# A helical minibinder against ADR293C-Ap

Target, ADR293C-Ap from Saccharomycetaceae: MSAAVQRIKAKEDKLKALKSQCEELDAKYNHLCSKFGIELTPQALNEQNIKKLKLYNELRDTGLRMVQVVADEKQCRLKDVFDEMGFEMND

Starting binder: NSEENLEFLRQIAEFFANLAKYLIRLSDESDDDDDSSAEARAQLAAHFDQILEKLEQLLDIVNDDGDDPFSREQRQIIEELIDTVADALAAL

Here is the predicted structure of the unmutated complex.
């Protein structure tokens, strides 16, 4: 009887969970950027560390784009690709 | 601060090691005649080429940092990551 309503609600719950997982990943990314980027206050800053952090962030961004390419090809969620990789973003 | 930079690099290296293994597995499982995946393979290869270029820039920076223990470990991680990415690119 309410099978269509239950399917819509289940899809909404999955979207909410995925958004929460994306926000968690974004928060971890922003936290790492804040630790490495913003805490470099002195003018005698280590310019090499800034260059390294920029490259680290570019590498991570490129890796996320690659995961998205796979997700688009498989017509699945970004989270599904991460789960298939067995990768957890710990810290 | 140097320990946190090293930990970030370790996380990046672990991510790409897992991605490389995954892509090699997917490549082994797919039909070589599948034209529908050819553009995705080309995009992934282009991204790996960009990654190799950035890793070489990163290695140049770390080589300028000297020979302290943190710099040595960074070089090792970067060199291993270059090898891992090159292997994955060759498999695509």
């Amino acid at each position: 009887m309410s099978a269509a309503v239950q399917r819509i609600k289940a899809k909404e719950d999955k979207l909410k969970a995925l958004k929460s997982q994306c926000e968690e990943l974004d928060a971890k990314y922003n936290h790492l950027c804040s630790k490495f980027g913003i805490e470099l206050t002195p003018q005698a800053l280590n310019e090499q560390n800034i260059k390294k952090l920029k490259l680290y962030n570019e590498l991570r961004d490129t890796g996320l784009r690659m995961v998205q390419v796979v997700a688009d090809e498989k017509q699945c969620r970004l989270k599904d690709v991460f789960d298939e990789m067995g990768f957890e973003m710990n810290d | 601060n140097s320990e946190e930079n090293l930990e970030f690099l370790r996380q990046i290296a672990e991510f790409f090691a897992n991605l490389a293994k995954y892509l090699i597995r997917l490549s082994d499982e797919s039909d070589d005649d599948d034209d529908s995946s050819a553009e995705a393979r080309a995009q992934l290869a282009a991204h790996f080429d960009q990654i190799l270029e950035k890793l070489e820039q990163l290695l140049d920076i770390v080589n300028d940092d000297g020979d302290d223990p943190f710099s040595r470990e960074q070089r090792q991680i970067i060199e291993e990551l270059i090898d891992t990415v090159a292997d994955a690119l060759a498999a695509l």

The site is mostly helical, running from target Q48 to K74 and on through V81 to M85 into a loop bearing F87. Its hydrophobic residues lie among charged ones such as K52, R60, R65 and E73. The binder meets it mainly with helices 1 and 2. All structures and binding effects described here are computed, not measured. Each trial mutates the best design so far, called the working design.

## The ends of helix 1 and the rim of the site

N1Q leaves the binder with about the same predicted strength. The terminal asparagine only grazes target F36, and glutamine finds no steady partner.

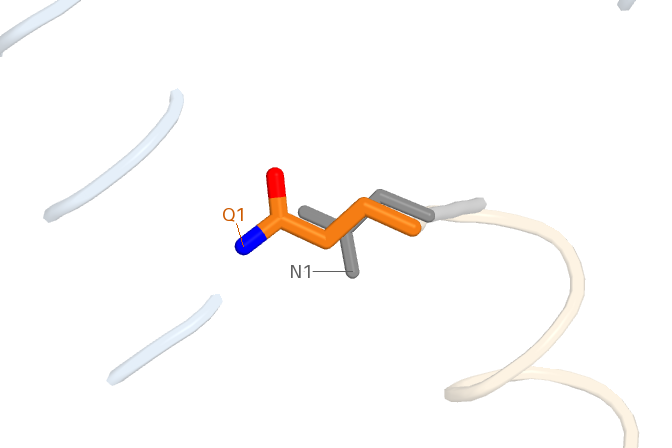
N1Q, with no target residue near enough to draw; close-ups show old side chains in gray, new ones in orange and target residues in blue. These views use one predicted model apiece and draw its polar contacts as dashes; some don't hold up in repeat predictions, and the text doesn't count them.

The N5G variant, modelled with the target, also seems no different. Binder position 5 gives up packing on target F36 and only brushes L53 and Y56, suggesting that the asparagine contributes little.

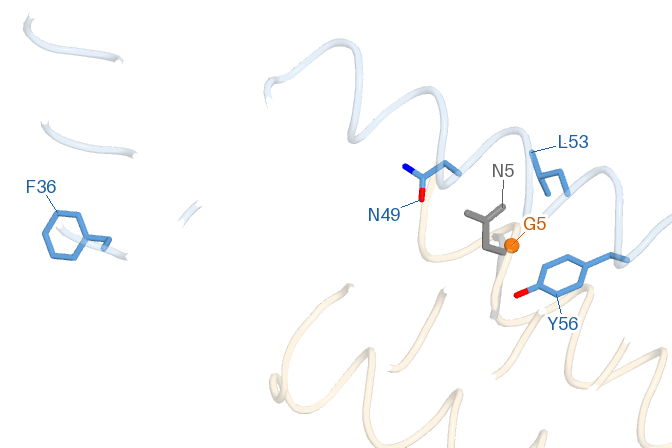
N5G beside target F36, N49, L53 and Y56.

With F8G/S37A/A40T/H47N, the predicted outcome is no change. Glycine loses the ring's packing on target L53, Y56 and N57, and asparagine loses R65. Threonine adds a hydrogen bond to target E73, while position 37 stays marginal. The losses may be minor, or offset.

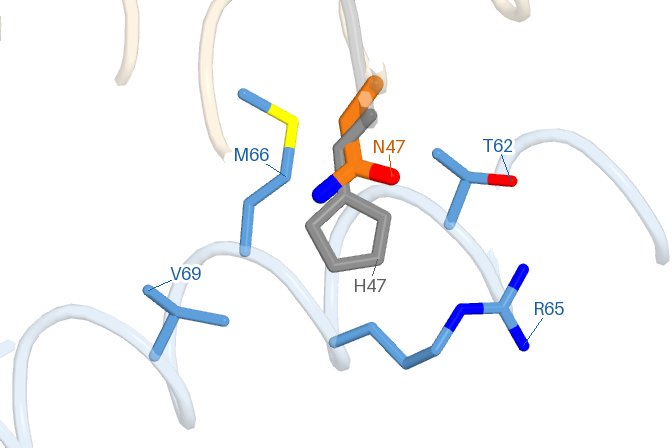
H47N with target T62, R65, M66 and V69.

L26Q moves predicted binding neither up nor down. Leucine merely skims target V70 and K74, and glutamine lies as loosely by K74 and E84. The starting binder remains the working design.

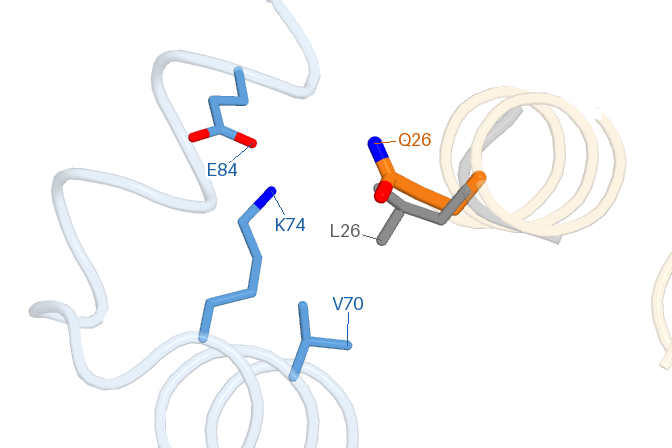
L26Q near target V70, K74 and E84.

## Along the face of helix 1

What N18H does is boost predicted binding, and it is carried forward. Asparagine packs on target F87 alone, whereas histidine also reaches M85 and G86. Its flat ring probably covers this turn from helix to loop more fully.

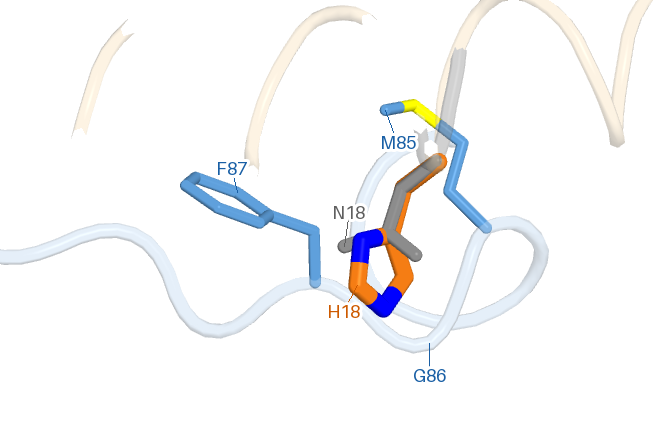
N18H against target M85, G86 and F87.

Carrying N5L, the binder is probably no different from the working design. Binder N5, by now hydrogen-bonded to target N49 and resting on L53, gives way to a leucine packed on N49, L53 and Y56. The exchange appears even.

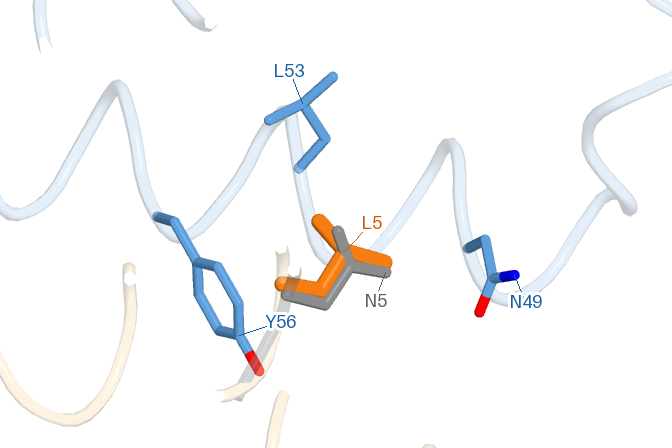
N5L with target N49, L53 and Y56, the old binder laid onto the new pose.

F8D/L19I/S36H/I61Y yields an equally good binder in the prediction. Aspartate trades some aromatic packing for a salt bridge to target R60, and isoleucine stays in hydrophobic surroundings at V67 and M85. Histidine hydrogen-bonds to target E73 and tyrosine adds L55, but binder F15 and H18 lose target M85. New contacts need not bring a net gain.

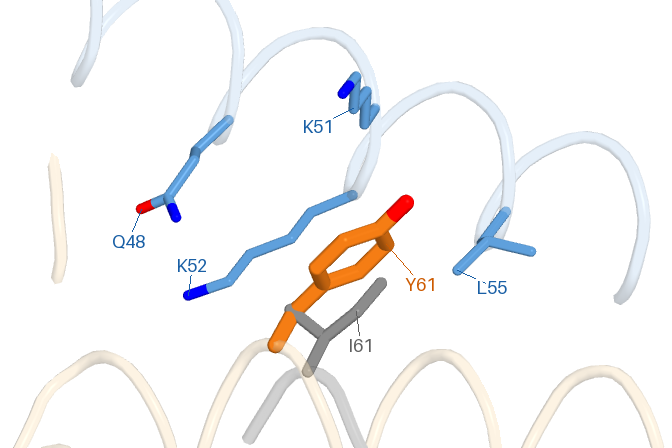
I61Y with target Q48, K51, K52 and L55.

In the model, N5L/F8E/F16L/D65E is a stronger binder, and it becomes the working design. L5 packs on target N49, L53 and Y56, while E8 keeps the contact with Y56 and forms a salt bridge to R60. L16 retains target L59 but leaves G63, which binder L19 now contacts, and E65 preserves the bridge to target K52. N5L made no difference alone, and the other mutations are not isolated, so the gain belongs to the set.

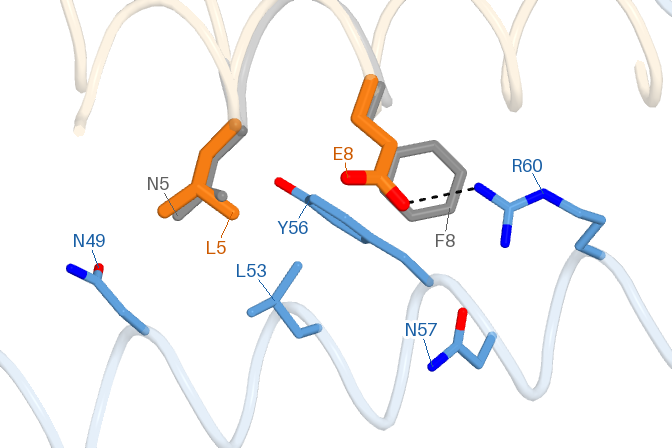
F8E and N5L with target N49, L53, Y56, N57 and R60.

## The middle of the site and its flanks

The predicted outcome of E8V/L19R/L58I/Q74F is a steep decline. No reliable pose emerges, so the new contacts are unknown. Valine cannot keep the salt bridge to target R60, nor phenylalanine the hydrogen bond to K52, and isoleucine reshapes a side chain that lay on K52, L55 and Y56. Arginine brings charge where leucine sat among target M66, V67 and M85, a plausible but unproven cause.

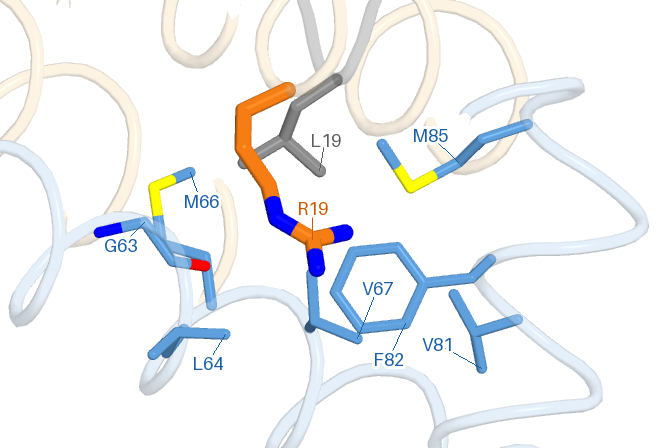
L19R laid onto the earlier design's pose, with target G63, M66, V67 and M85 among its neighbours.

L9Y/Y22F/L23F/A40S pushes predicted binding downward. F22 keeps the tyrosine's packing but loses its hydrogen bond to target E84, and S40 loosens from E73. Y9 adds a hydrogen bond to the backbone of target L53, and F23 settles on M66 and V70, but binder L5 and E8 lose packing. The larger rings may disturb their neighbours, though no single mutation can be blamed.

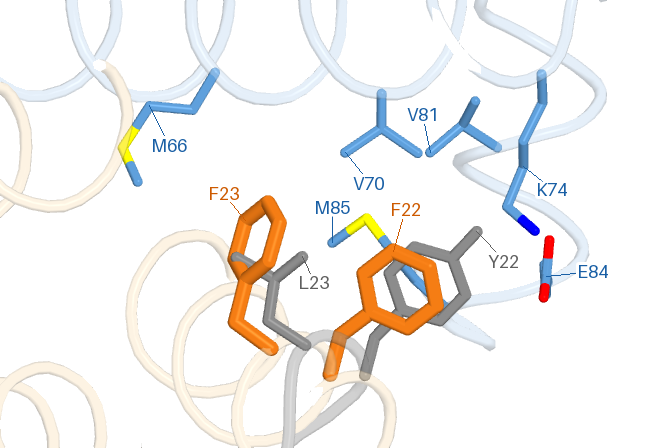
Y22F and L23F with target M66, V70, K74, V81, E84 and M85.

L26Y/F48L/L58A/Q74L reduces computed binding. Tyrosine gains packing on target V70 and K74 and a hydrogen bond to E73, while L48 still meets M66. Alanine, however, gives up the leucine's packing on target K52, L55 and Y56, and L74 cannot hydrogen-bond to K52. These losses plausibly outweigh the gains at the rim.

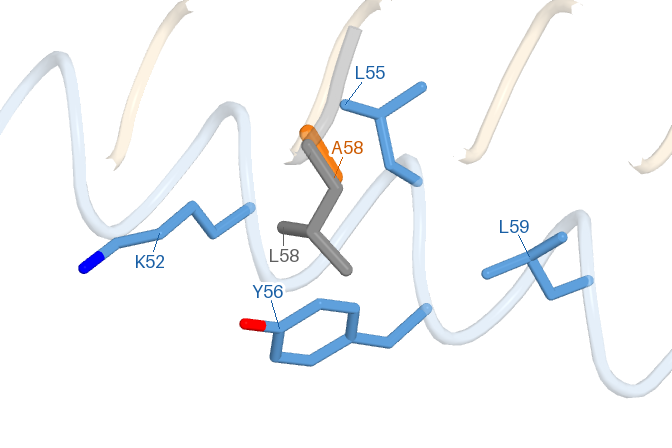
L58A with target K52, L55, Y56 and L59.

Carrying L9V/I12K/L26I/H47R, the binder is predicted to be far weaker. V9 still meets target Y56, and I26 has no steady contact. Lysine loses the isoleucine's packing on target L59 and lies against R60, whose salt bridge to binder E8 disappears, while arginine sits close to target R65. Placing positive charges beside target arginines is a likely cost.

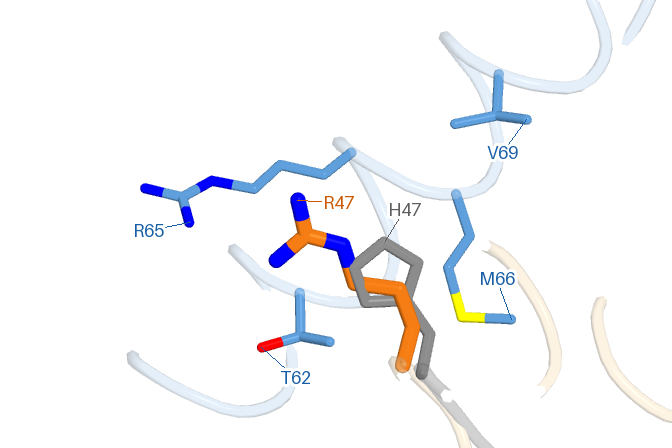
H47R with target T62, R65, M66 and V69.

L19N leaves the binder weaker in the prediction. Leucine packs on target G63, M66, V67 and M85, whereas asparagine keeps only the M85 packing and hydrogen-bonds to the G63 backbone. That bond apparently cannot repay the lost hydrophobic contact, which fits the earlier tolerance of isoleucine.

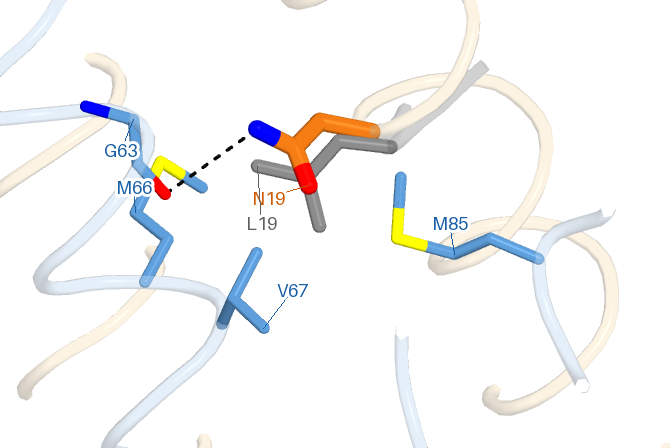
L19N with target G63, M66, V67 and M85.

## Helix 2 and the patch around target F87

The H47D variant seems no different as a binder when modelled. Aspartate keeps target T62 and M66 but loses the packing on R65 and forms no salt bridge with it. As with asparagine earlier, the ring looks dispensable.

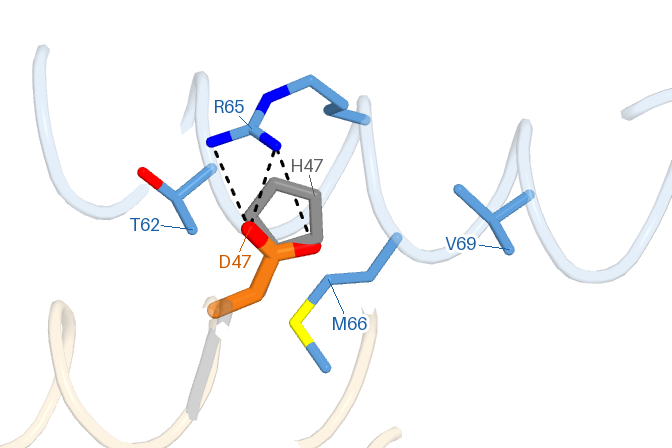
H47D with target T62, R65, M66 and V69.

For Q57E, the predicted outcome is no change. Both side chains rest on target L55, and the added charge finds no partner.

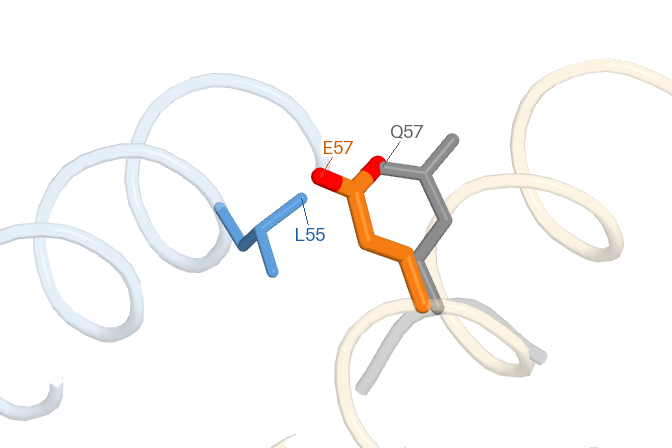
Q57E beside target L55.

E14M/F15A/L58F/E65D drives predicted binding sharply down. M14 still meets target F87 and D65 still bridges to K52, but F58 loses Y56. Alanine retains only target F87 from the phenylalanine's broad contact with G63, L64, V67, F82, M85, F87 and M89. Emptying that pocket is the likeliest cause, although the salt bridge from binder E8 also breaks.

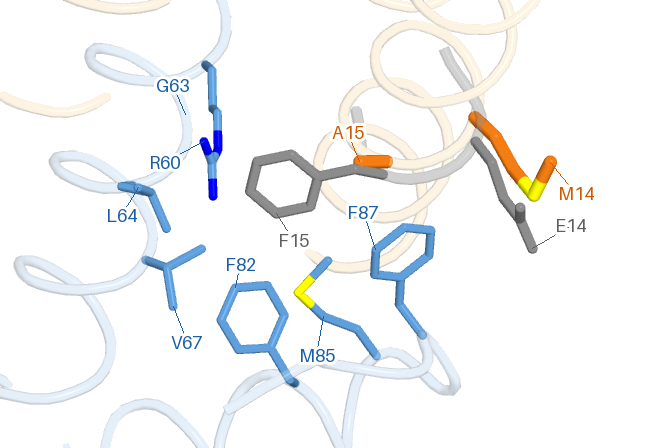
F15A and E14M with target R60, G63, L64, V67, F82, M85 and F87.

I12Y/E14L/H18A/I61Q greatly reduces computed binding. The pose shifts, with L14 leaving target F87 for Y29, and A18 losing M85. Y12 and Q61 hydrogen-bond to the backbones of target L59 and Q48, respectively, but shed packing on Y56 and K52. Tyrosine may be too bulky for position 12, though the shift obscures individual effects.

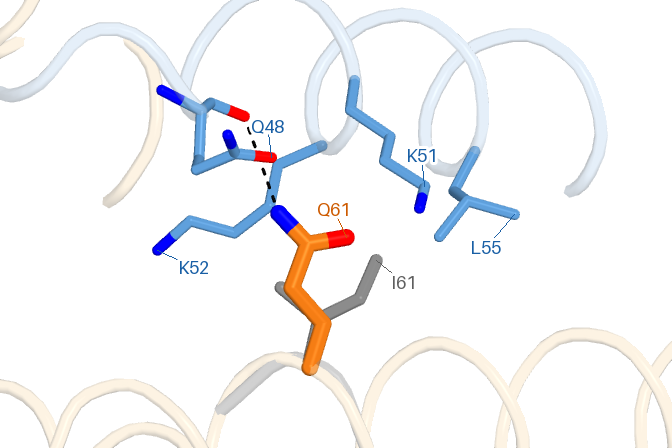
I61Q with target Q48, K51, K52 and L55, the old binder laid onto the new pose.

Carrying Q57G, the binder is probably no different from the working design. Glycine hardly reaches target L55, so the glutamine's packing there appears to matter little.

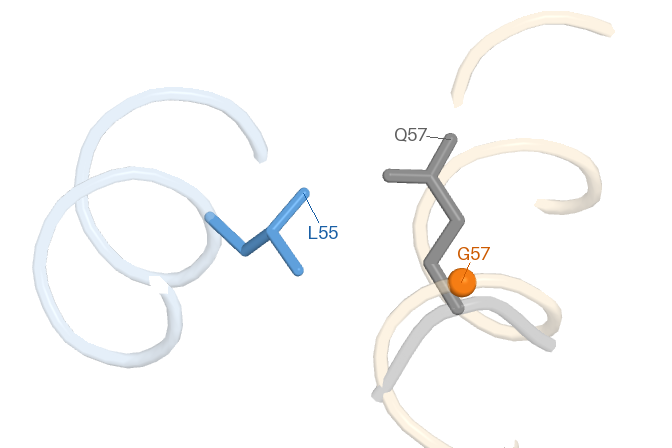
Q57G beside target L55.

F15W leaves the binder weaker by prediction. Tryptophan reaches target R60 but loses V67 and M85, and binder Y22 and L44 both lose target V70. The larger ring probably fits the pocket less well and unsettles the packing nearby.

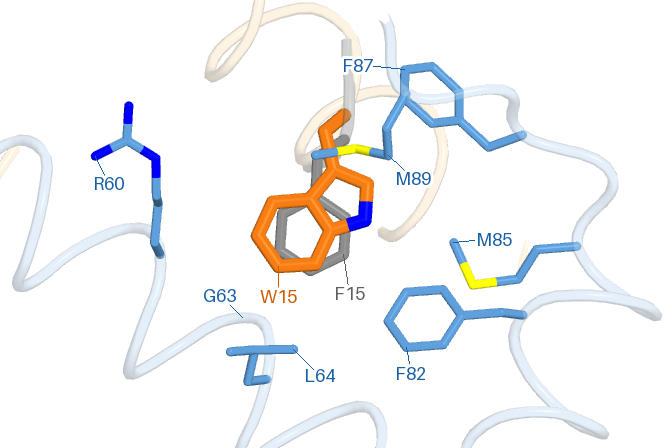
F15W with target R60, G63, L64, F82, M85, F87 and M89.

## What the target asks of a binder

The best design carries N5L/F8E/F16L/N18H/D65E. It is predicted to bind far better than the starting binder, with a confidently modelled interface.

Final binder: NSEELLEELRQIAEFLAHLAKYLIRLSDESDDDDDSSAEARAQLAAHFDQILEKLEQLLDIVNDEGDDPFSREQRQIIEELIDTVADALAAL

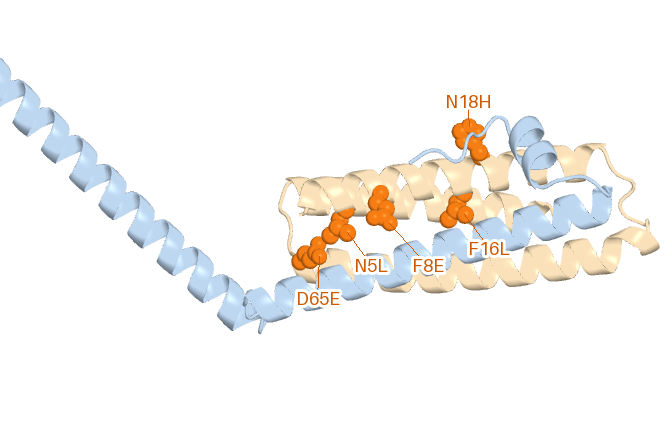
The final complex, with the target in pale blue, the binder in pale orange and side chains that differ from the start as orange spheres.

The predictions favor a closely fitted hydrophobic core on helix 1: phenylalanine at binder position 15 in the pocket by target F82 and F87, an aliphatic residue at 19 against V67 and M85, and histidine over asparagine at 18. Evidence from combined mutations, which is less direct, supports keeping binder I12 and L58 on target Y56, and Y22 with its hydrogen bond to target E84. Around this core, the best design pairs acidic residues at binder positions 8 and 65 with target R60 and K52, and binder Q74 also hydrogen-bonds to that lysine.

Binder positions 1, 5, 26, 47 and 57 each tolerate at least some substitution. The predictions argue against resizing F15 or making position 19 polar and, more tentatively, against positive charge beside target R60 or R65. Extra hydrogen bonds are not expected to make up for lost packing in the core.